# Exploring a minibinder's interface with PevD1

The target was the effector protein PevD1.

Target sequence: MQFTLAAAAALFGASALAAPASPGSTGAPPDPNMYENIDIADFNVRKGEDGTIKYVNFKLSGDDADGLLCEAQNPGLPSNVITCGESKYRFALSSGKQYEFALSLYHELGLAVGFYGTGEIFTHCRAGGLGDFICQQQNPTTIVIDSLPDAPAEA

Starting minibinder sequence: QRRDYSFTEEEFKEIERNIKAQVERFRSAGIDDPSLEERIYRRAMGKFTKEEKEEYKEYLKSKQ

The predicted pose of the binder on its target:
Amino acid sequence: MQFTLAAAAALFGASALAAPASPGSTGAPPDPNMYENIDIADFNVRKGEDGTIKYVNFKLSGDDADGLLCEAQNPGLPSNVITCGESKYRFALSSGKQYEFALSLYHELGLAVGFYGTGEIFTHCRAGGLGDFICQQQNPTTIVIDSLPDAPAEA
Amino acid sequence: QRRDYSFTEEEFKEIERNIKAQVERFRSAGIDDPSLEERIYRRAMGKFTKEEKEEYKEYLKSKQ
Repeated sequence: MQFTLAAAAALFGASALAAPASPGSTGAPPDPNMYENIDIADFNVRKGEDGTIKYVNFKLSGDDADGLLCEAQNPGLPSNVITCGESKYRFALSSGKQYEFALSLYHELGLAVGFYGTGEIFTHCRAGGLGDFICQQQNPTTIVIDSLPDAPAEA
Repeated sequence: QRRDYSFTEEEFKEIERNIKAQVERFRSAGIDDPSLEERIYRRAMGKFTKEEKEEYKEYLKSKQ
């Protein structure tokens, strides 16, 4: 657990102040150095002969999920943001710079508050029938999500 | 499908407060380039579904 030491330190440091309200209830942003490791497993895509993405699915594991199914029919590329089941995790599919597919991941901690990050998934594609291809994740993949802003655009 | 949920006015205000708080946190940490507020706004909107994003944009327009 990435936050075990920080949580203990916060409890020791705040013991005289009484229990404060839960984080996020007062609009406070996450500490800039907080982060979450998201493990992606079993990522796969079915795509049509023309490159249209027909289905995407994967399993998401993080601080508040273990093997959570994330999926979408006909998501587009890039896709809109899609919620994983009835959870606070969301994803968006896009093209990668190095690999064909990238995932943006979101963990909502409050309204417009949460962790986000993007990573590329290495896949191998094989024929899936009727001109379709099945692209399957080849390696264990961890994507770090945090609350830091994007880098400034190059001038 | 019809939208089943809209942000309330209180939720719009909370979103607005949370974005401002994030800007101030990073400025206090020494990240204060001219593009900071736009980049934080973009990341906040990027976490919303398409419907949520459009709803918040309409809220912002209605304030002018």

All structures and binding effects described here are computed predictions, and it would take experiments to confirm them.

## The helices and a connecting loop

Round 1 changed the binder's phenylalanine 48 to tryptophan, which was predicted to weaken binding. Phe48, in the loop between helices 2 and 3, had rested against the target's Ala112. With tryptophan there, the binder could not be placed reliably, so the new contacts were unknown. The larger ring may have been hard to accommodate. The starting design remained the running best.

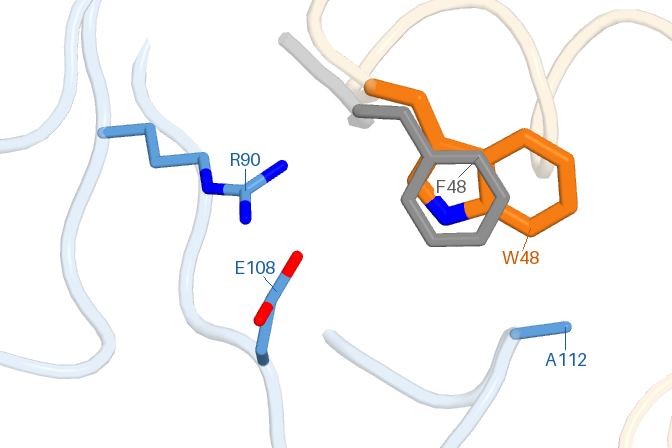
Phenylalanine 48 to tryptophan, with the old side chain in gray, the new one in orange, and the target's Arg90, Glu108 and Ala112 in blue. Throughout, dashed lines are the polar contacts of just the one model drawn; the description keeps to bonds found in a majority of the models.

In round 2, alanine 21 to asparagine in helix 1 left predicted binding about the same. Alanine had only grazed the target's Pro29, and asparagine found no lasting partner. Elsewhere, the binder's Arg43 gained a salt bridge to the target's Asp146, while its Ile15 lost contact with the target's Ala112. Position 21 appeared to contribute little with either side chain, and the mutation was not kept.

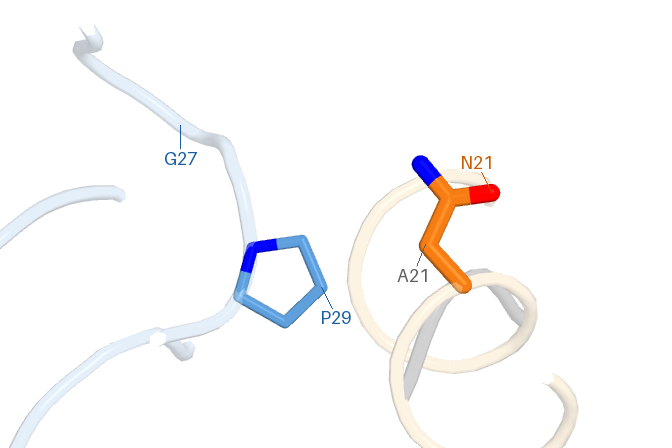
Alanine 21 to asparagine, shown with the target's Gly27 and Pro29.

Round 3 took lysine 50 to aspartate in helix 3, and the predicted effect was positive. Lysine had lain against the target's Asn80. Aspartate kept that contact and added a hydrogen bond to Asn80 through its own backbone. In helix 2, the binder's Arg42 gained a salt bridge to the target's Asp150, and its Arg43 gained both a salt bridge to the target's Asp146 and a hydrogen bond to the target backbone at Tyr116. Aspartate often suits the beginning of a helix, so it may have helped by settling the local backbone. This design became the running best.

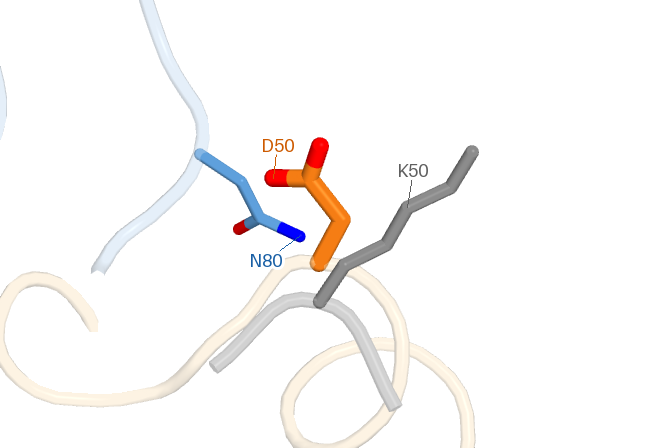
Lysine 50 to aspartate, shown with the target's Asn80.

Alanine 44 to isoleucine, in round 4, was predicted to weaken binding. This helix 2 position went from brushing the target's Ala112 to sitting firmly against it. However, the binder's Gln22 lost its hydrogen bond to the backbone of that same alanine, and its Arg42 lost the salt bridge to the target's Asp150. The bulky, branched side chain may have made its own contact at the cost of displacing others. Alanine stayed.

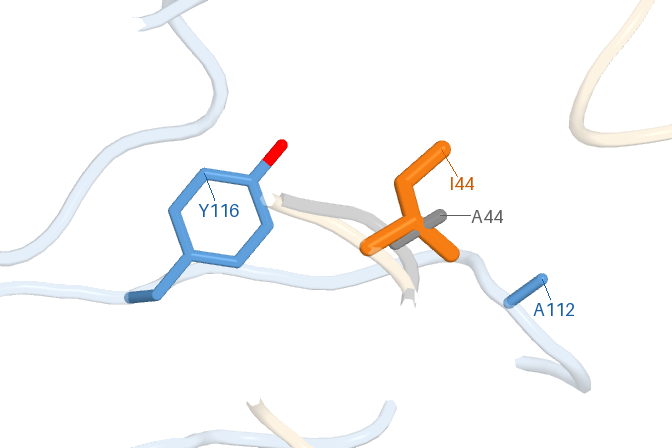
Alanine 44 to isoleucine, with the target's Ala112 and Tyr116.

## Along helices 1 and 2

Round 5 combined phenylalanine 7 to serine with glycine 46 to asparagine, and the predicted effect was negative. Phe7, in the loop before helix 1, had made glancing contact with the target's Leu111, which serine did not maintain. Position 46, in helix 2, kept its backbone hydrogen bond to the target's Tyr106. These small differences did not clearly explain the result, and neither mutation could be singled out. Both were dropped.

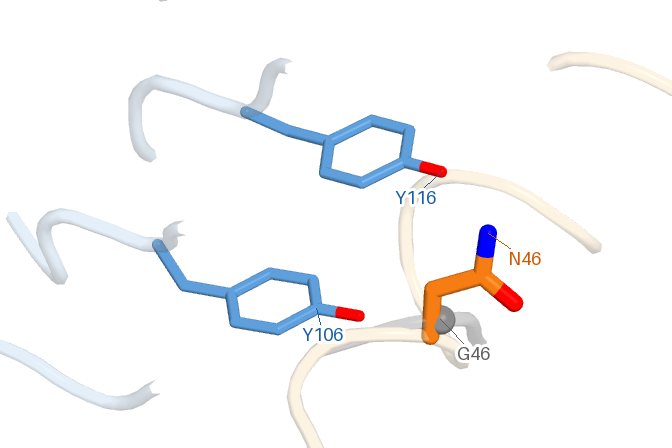
Glycine 46 to asparagine, with the target's Tyr106 and Tyr116.

In round 6, glutamine 22 to tyrosine and glycine 46 to leucine were together predicted to weaken binding greatly. In the running best, Gln22 reached from helix 1 to hydrogen-bond with the target backbone at Ala112, and the backbone of Gly46 bonded to the target's Tyr106. The variant gave no dependable bound arrangement. Both mutations added bulk where the binder lay close to the target, so crowding at either site was plausible. Neither was carried forward.

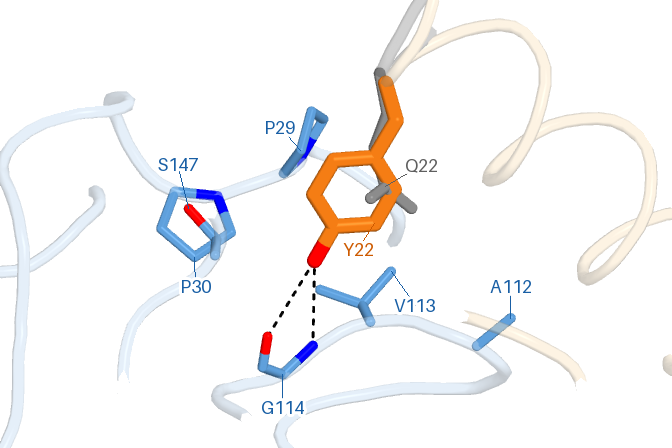
Glutamine 22 to tyrosine, with target residues including Pro29, Ala112 and Val113.

Round 7 paired phenylalanine 26 to proline with arginine 43 to glutamate, for a strongly negative predicted effect. Phe26, in helix 1, had nestled among the target's Pro32, Leu148 and Pro149. Arg43, in helix 2, had hydrogen-bonded to the target backbone at Tyr116, Asp146 and Leu148, and formed a salt bridge with Asp146.

The new complex was too uncertain to read, but chemistry suggested problems with both mutations. Proline removes the aromatic ring and tends to disrupt a helix, while glutamate would bring a negative charge to an acidic patch. Their shares of the loss could not be separated, and the pair was discarded.

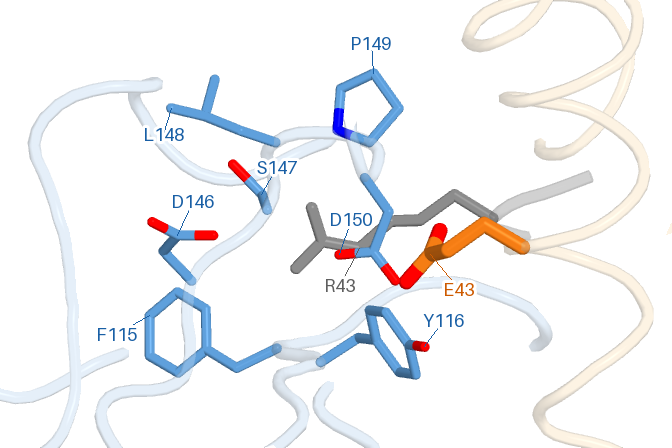
Arginine 43 to glutamate, with target residues including Tyr116, Asp146, Leu148 and Asp150.

Round 8 changed glutamine 22 to serine, and binding was predicted to weaken. The hydrogen bond to the backbone of the target's Ala112 disappeared, and serine made no consistent contact in its place. The binder's Phe7 gained contact with the target's Leu111, but its Arg42 and Glu51 lost their links to the target's Asp150 and Asn80, respectively. Although serine can form hydrogen bonds, it was probably too short to span this gap. Gln22 was retained.

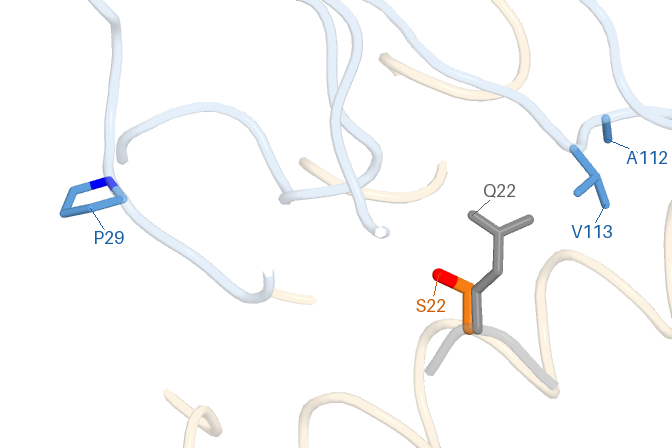
Glutamine 22 to serine, with the target's Pro29, Ala112 and Val113.

## Facing the target's Asn80, Tyr106 and Leu111

Aspartate 50 to glutamine, in round 9, was predicted to weaken binding sharply. Where aspartate had lain against the target's Asn80 and made a backbone hydrogen bond to it, glutamine only skimmed it. Its neighbours in the binder also let go: Thr49 left the target's Val81, and Glu51 lost its hydrogen bond to Asn80. This suggested that the side chain at position 50 influenced how the whole short segment sat. The running best kept Asp50.

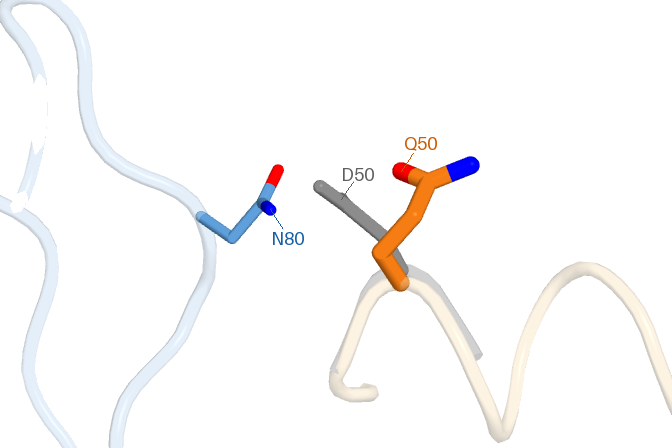
Aspartate 50 to glutamine beside the target's Asn80, with the old binder superimposed on the new pose.

Round 10 brought glutamate 11 to valine together with lysine 47 to valine, and the predicted effect was strongly negative. Glu11, in helix 1, had leaned on the target's Leu111. Lys47, in helix 2, had lain against the target's Tyr106 while its backbone bonded to the target's Arg90. No trustworthy placement emerged for the variant. Valine is shorter than either original residue and less comfortable in a helix, so either mutation could have contributed. Both were set aside.

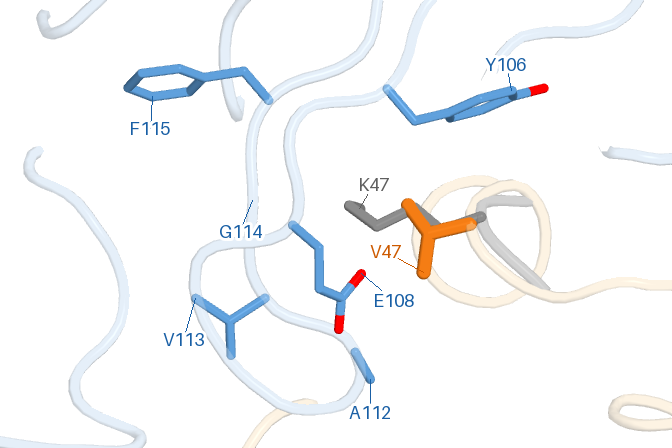
Lysine 47 to valine, with the variant superimposed on the earlier design's pose and target residues including Tyr106, Glu108 and Ala112.

In round 11, aspartate 50 to proline was predicted to weaken binding by a wide margin. Proline still touched the target's Asn80, but the backbone hydrogen bond was gone. The binder again lost Thr49's contact with the target's Val81 and Glu51's bond to Asn80. Proline has no backbone amide hydrogen to donate, although that could not be the whole explanation, since lysine and glutamine have one and also lacked the bond. Aspartate's short, charged side chain seemed to support this geometry best, and it stayed.

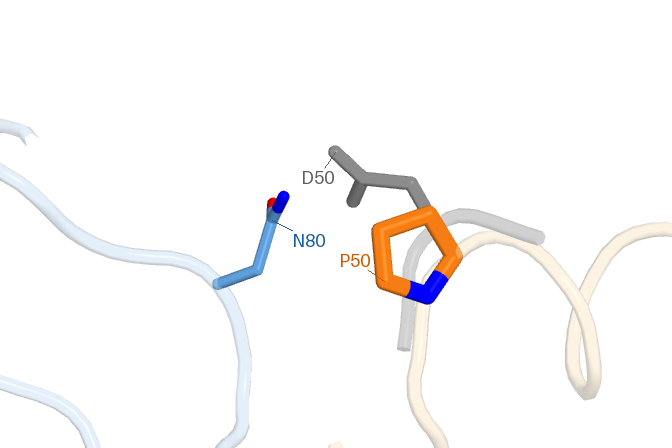
Aspartate 50 to proline, with the target's Asn80.

## From the target's proline-rich loop to Arg90

Round 12 combined arginine 25 to tyrosine with glycine 46 to serine, and the pair was predicted to strengthen binding. Arg25, in helix 1, had touched the target's Pro32 and hydrogen-bonded to its backbone at Pro30. Tyrosine gave up that bond and lay against both Pro29 and Pro32, a familiar pairing of aromatic and proline rings. Ser46 traded glycine's backbone hydrogen bond to the target's Tyr106 for light contact with its Val81, Tyr106 and Tyr116.

Elsewhere, the binder's Ala44 settled against the target's Ala112, while its Leu36 lost contact with the target's Pro149. A closer surface fit may have outweighed the lost hydrogen bonds, but neither mutation was tested alone. Both entered the running best.

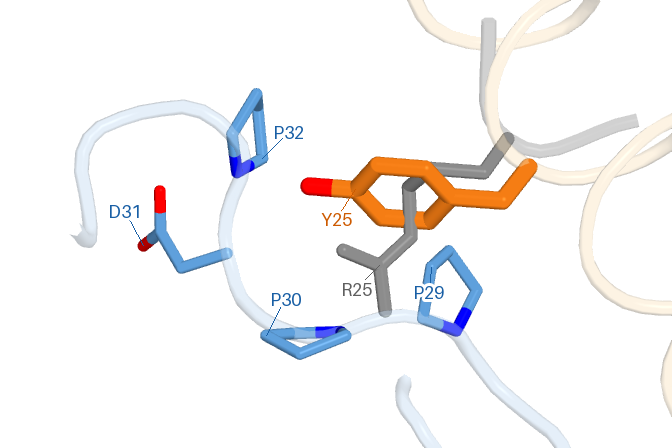
Arginine 25 to tyrosine, with the target's Pro29, Pro30, Asp31 and Pro32.

Round 13 changed glutamate 52 to tryptophan in helix 3, with a large negative predicted effect. Glu52 had formed a salt bridge with the target's Arg90, and the variant's position on the target could not be established. A bulky, neutral ring cannot reproduce that charge pairing, which was a likely reason for the loss. Glutamate remained.

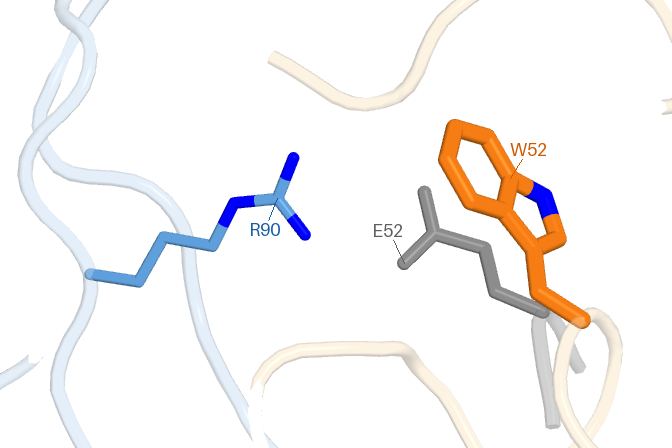
Glutamate 52 to tryptophan, with the target's Arg90.

## The junction of helices 2 and 3

Lysine 47 to methionine, in round 14, was predicted to strengthen binding. In the running best, lysine touched the target's Tyr106, Glu108 and Ala112 and formed a salt bridge with Glu108. Methionine lost the salt bridge but kept those surface contacts and the backbone hydrogen bond to the target's Arg90. It also reached the target's Val113, Gly114 and Tyr116. A flexible, nonpolar chain probably suited this partly aromatic site better than a charge that had to shed water to enter it. Met47 joined the running best.

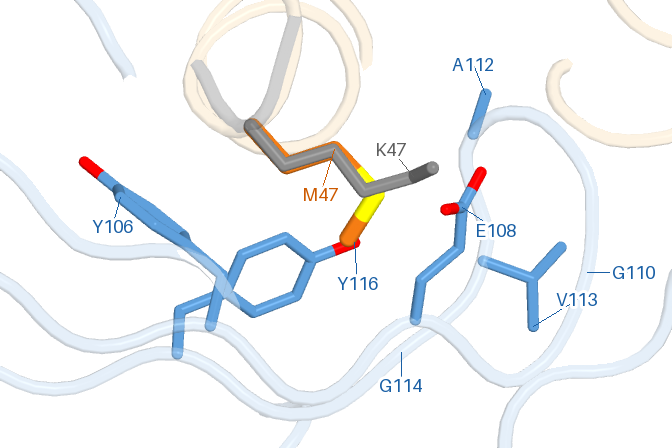
Lysine 47 to methionine, with target residues including Tyr106, Glu108, Val113 and Tyr116.

In round 15, glutamate 51 to tyrosine in helix 3 had a negative predicted effect. Glutamate had hydrogen-bonded to the target's Asn80, whereas tyrosine found no stable partner. The binder's Thr49 also lost contact with the target's Val81, and its Arg43 lost the salt bridge to the target's Asp146. Tyrosine's hydroxyl, held at the end of a rigid ring, apparently could not stand in for the carboxylate. The mutation was dropped.

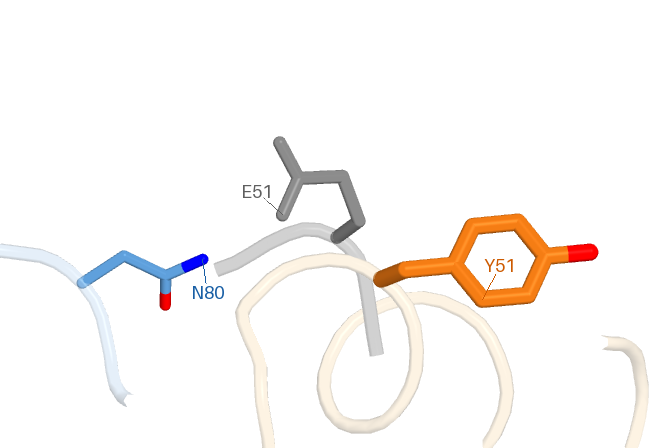
Glutamate 51 to tyrosine, with the target's Asn80.

Round 16 changed threonine 49 to aspartate in the loop before helix 3, and the predicted effect was roughly neutral. Both side chains rested against the target's Val81, although the binder's Glu51 lost its hydrogen bond to the target's Asn80. The contacts did not reveal why that loss made so little difference here. The running best kept Thr49.

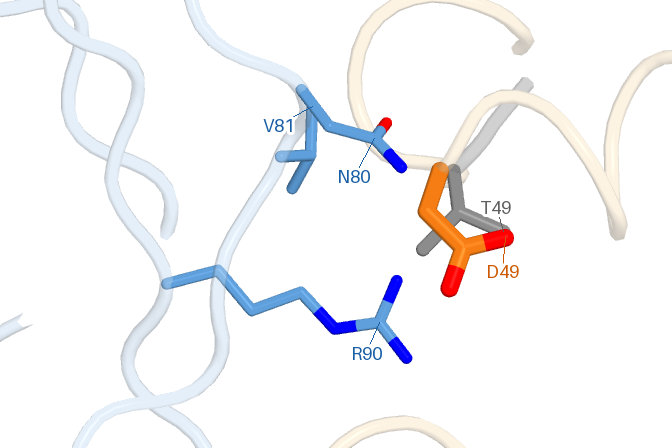
Threonine 49 to aspartate, with the target's Asn80, Val81 and Arg90.

## The whole interface

The best design overall came from round 14 and was predicted to bind far more strongly than the starting design. It carried lysine 50 to aspartate, arginine 25 to tyrosine, glycine 46 to serine and lysine 47 to methionine, and its interface was modelled with confidence.

Final minibinder sequence: QRRDYSFTEEEFKEIERNIKAQVEYFRSAGIDDPSLEERIYRRAMSMFTDEEKEEYKEYLKSKQ

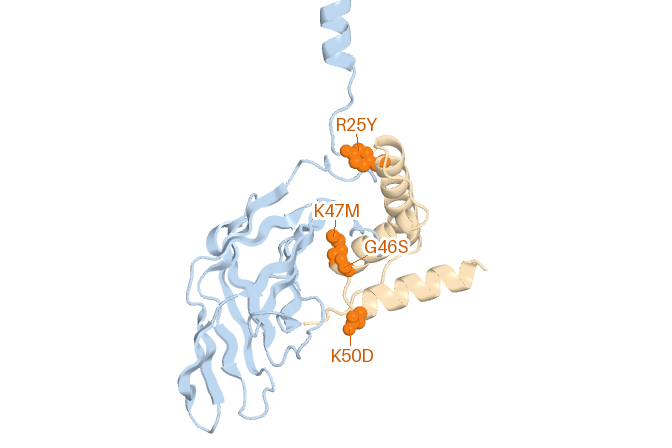
The final complex, with PevD1 in pale blue, the binder in pale orange, and side chains that differ from the start as orange spheres.

Against PevD1, the predictions favored a long, flexible, nonpolar side chain at binder position 47, fitted among the target's Tyr106, Val113 and Tyr116. They were also consistent with aromatic rings at positions 25 and 26 against the target's prolines, and with a small residue at 46, although these positions were only changed in pairs. The binder's Glu11, Glu14, Ile15 and Asn18 gathered around the target's Leu111, but their individual importance went untested.

Among the polar positions, the predictions favored aspartate at 50 and glutamate at 51 beside the target's Asn80, glutamate at 52 opposite its Arg90, and glutamine at 22 to reach its Ala112 backbone. The binder's Arg43 supplied a positive charge for the target's Asp146 and Asp150 along with hydrogen bonds to the target backbone, though it too was never mutated alone.

The predictions argued against extra bulk at binder positions 44 and 48, a shortened side chain at 22, aromatic rings at 51 and 52, and lysine, glutamine or proline at 50. They favored a closer fit to the target's tyrosines and prolines while the polar contacts made by Gln22, Arg43 and the start of helix 3 stayed in place.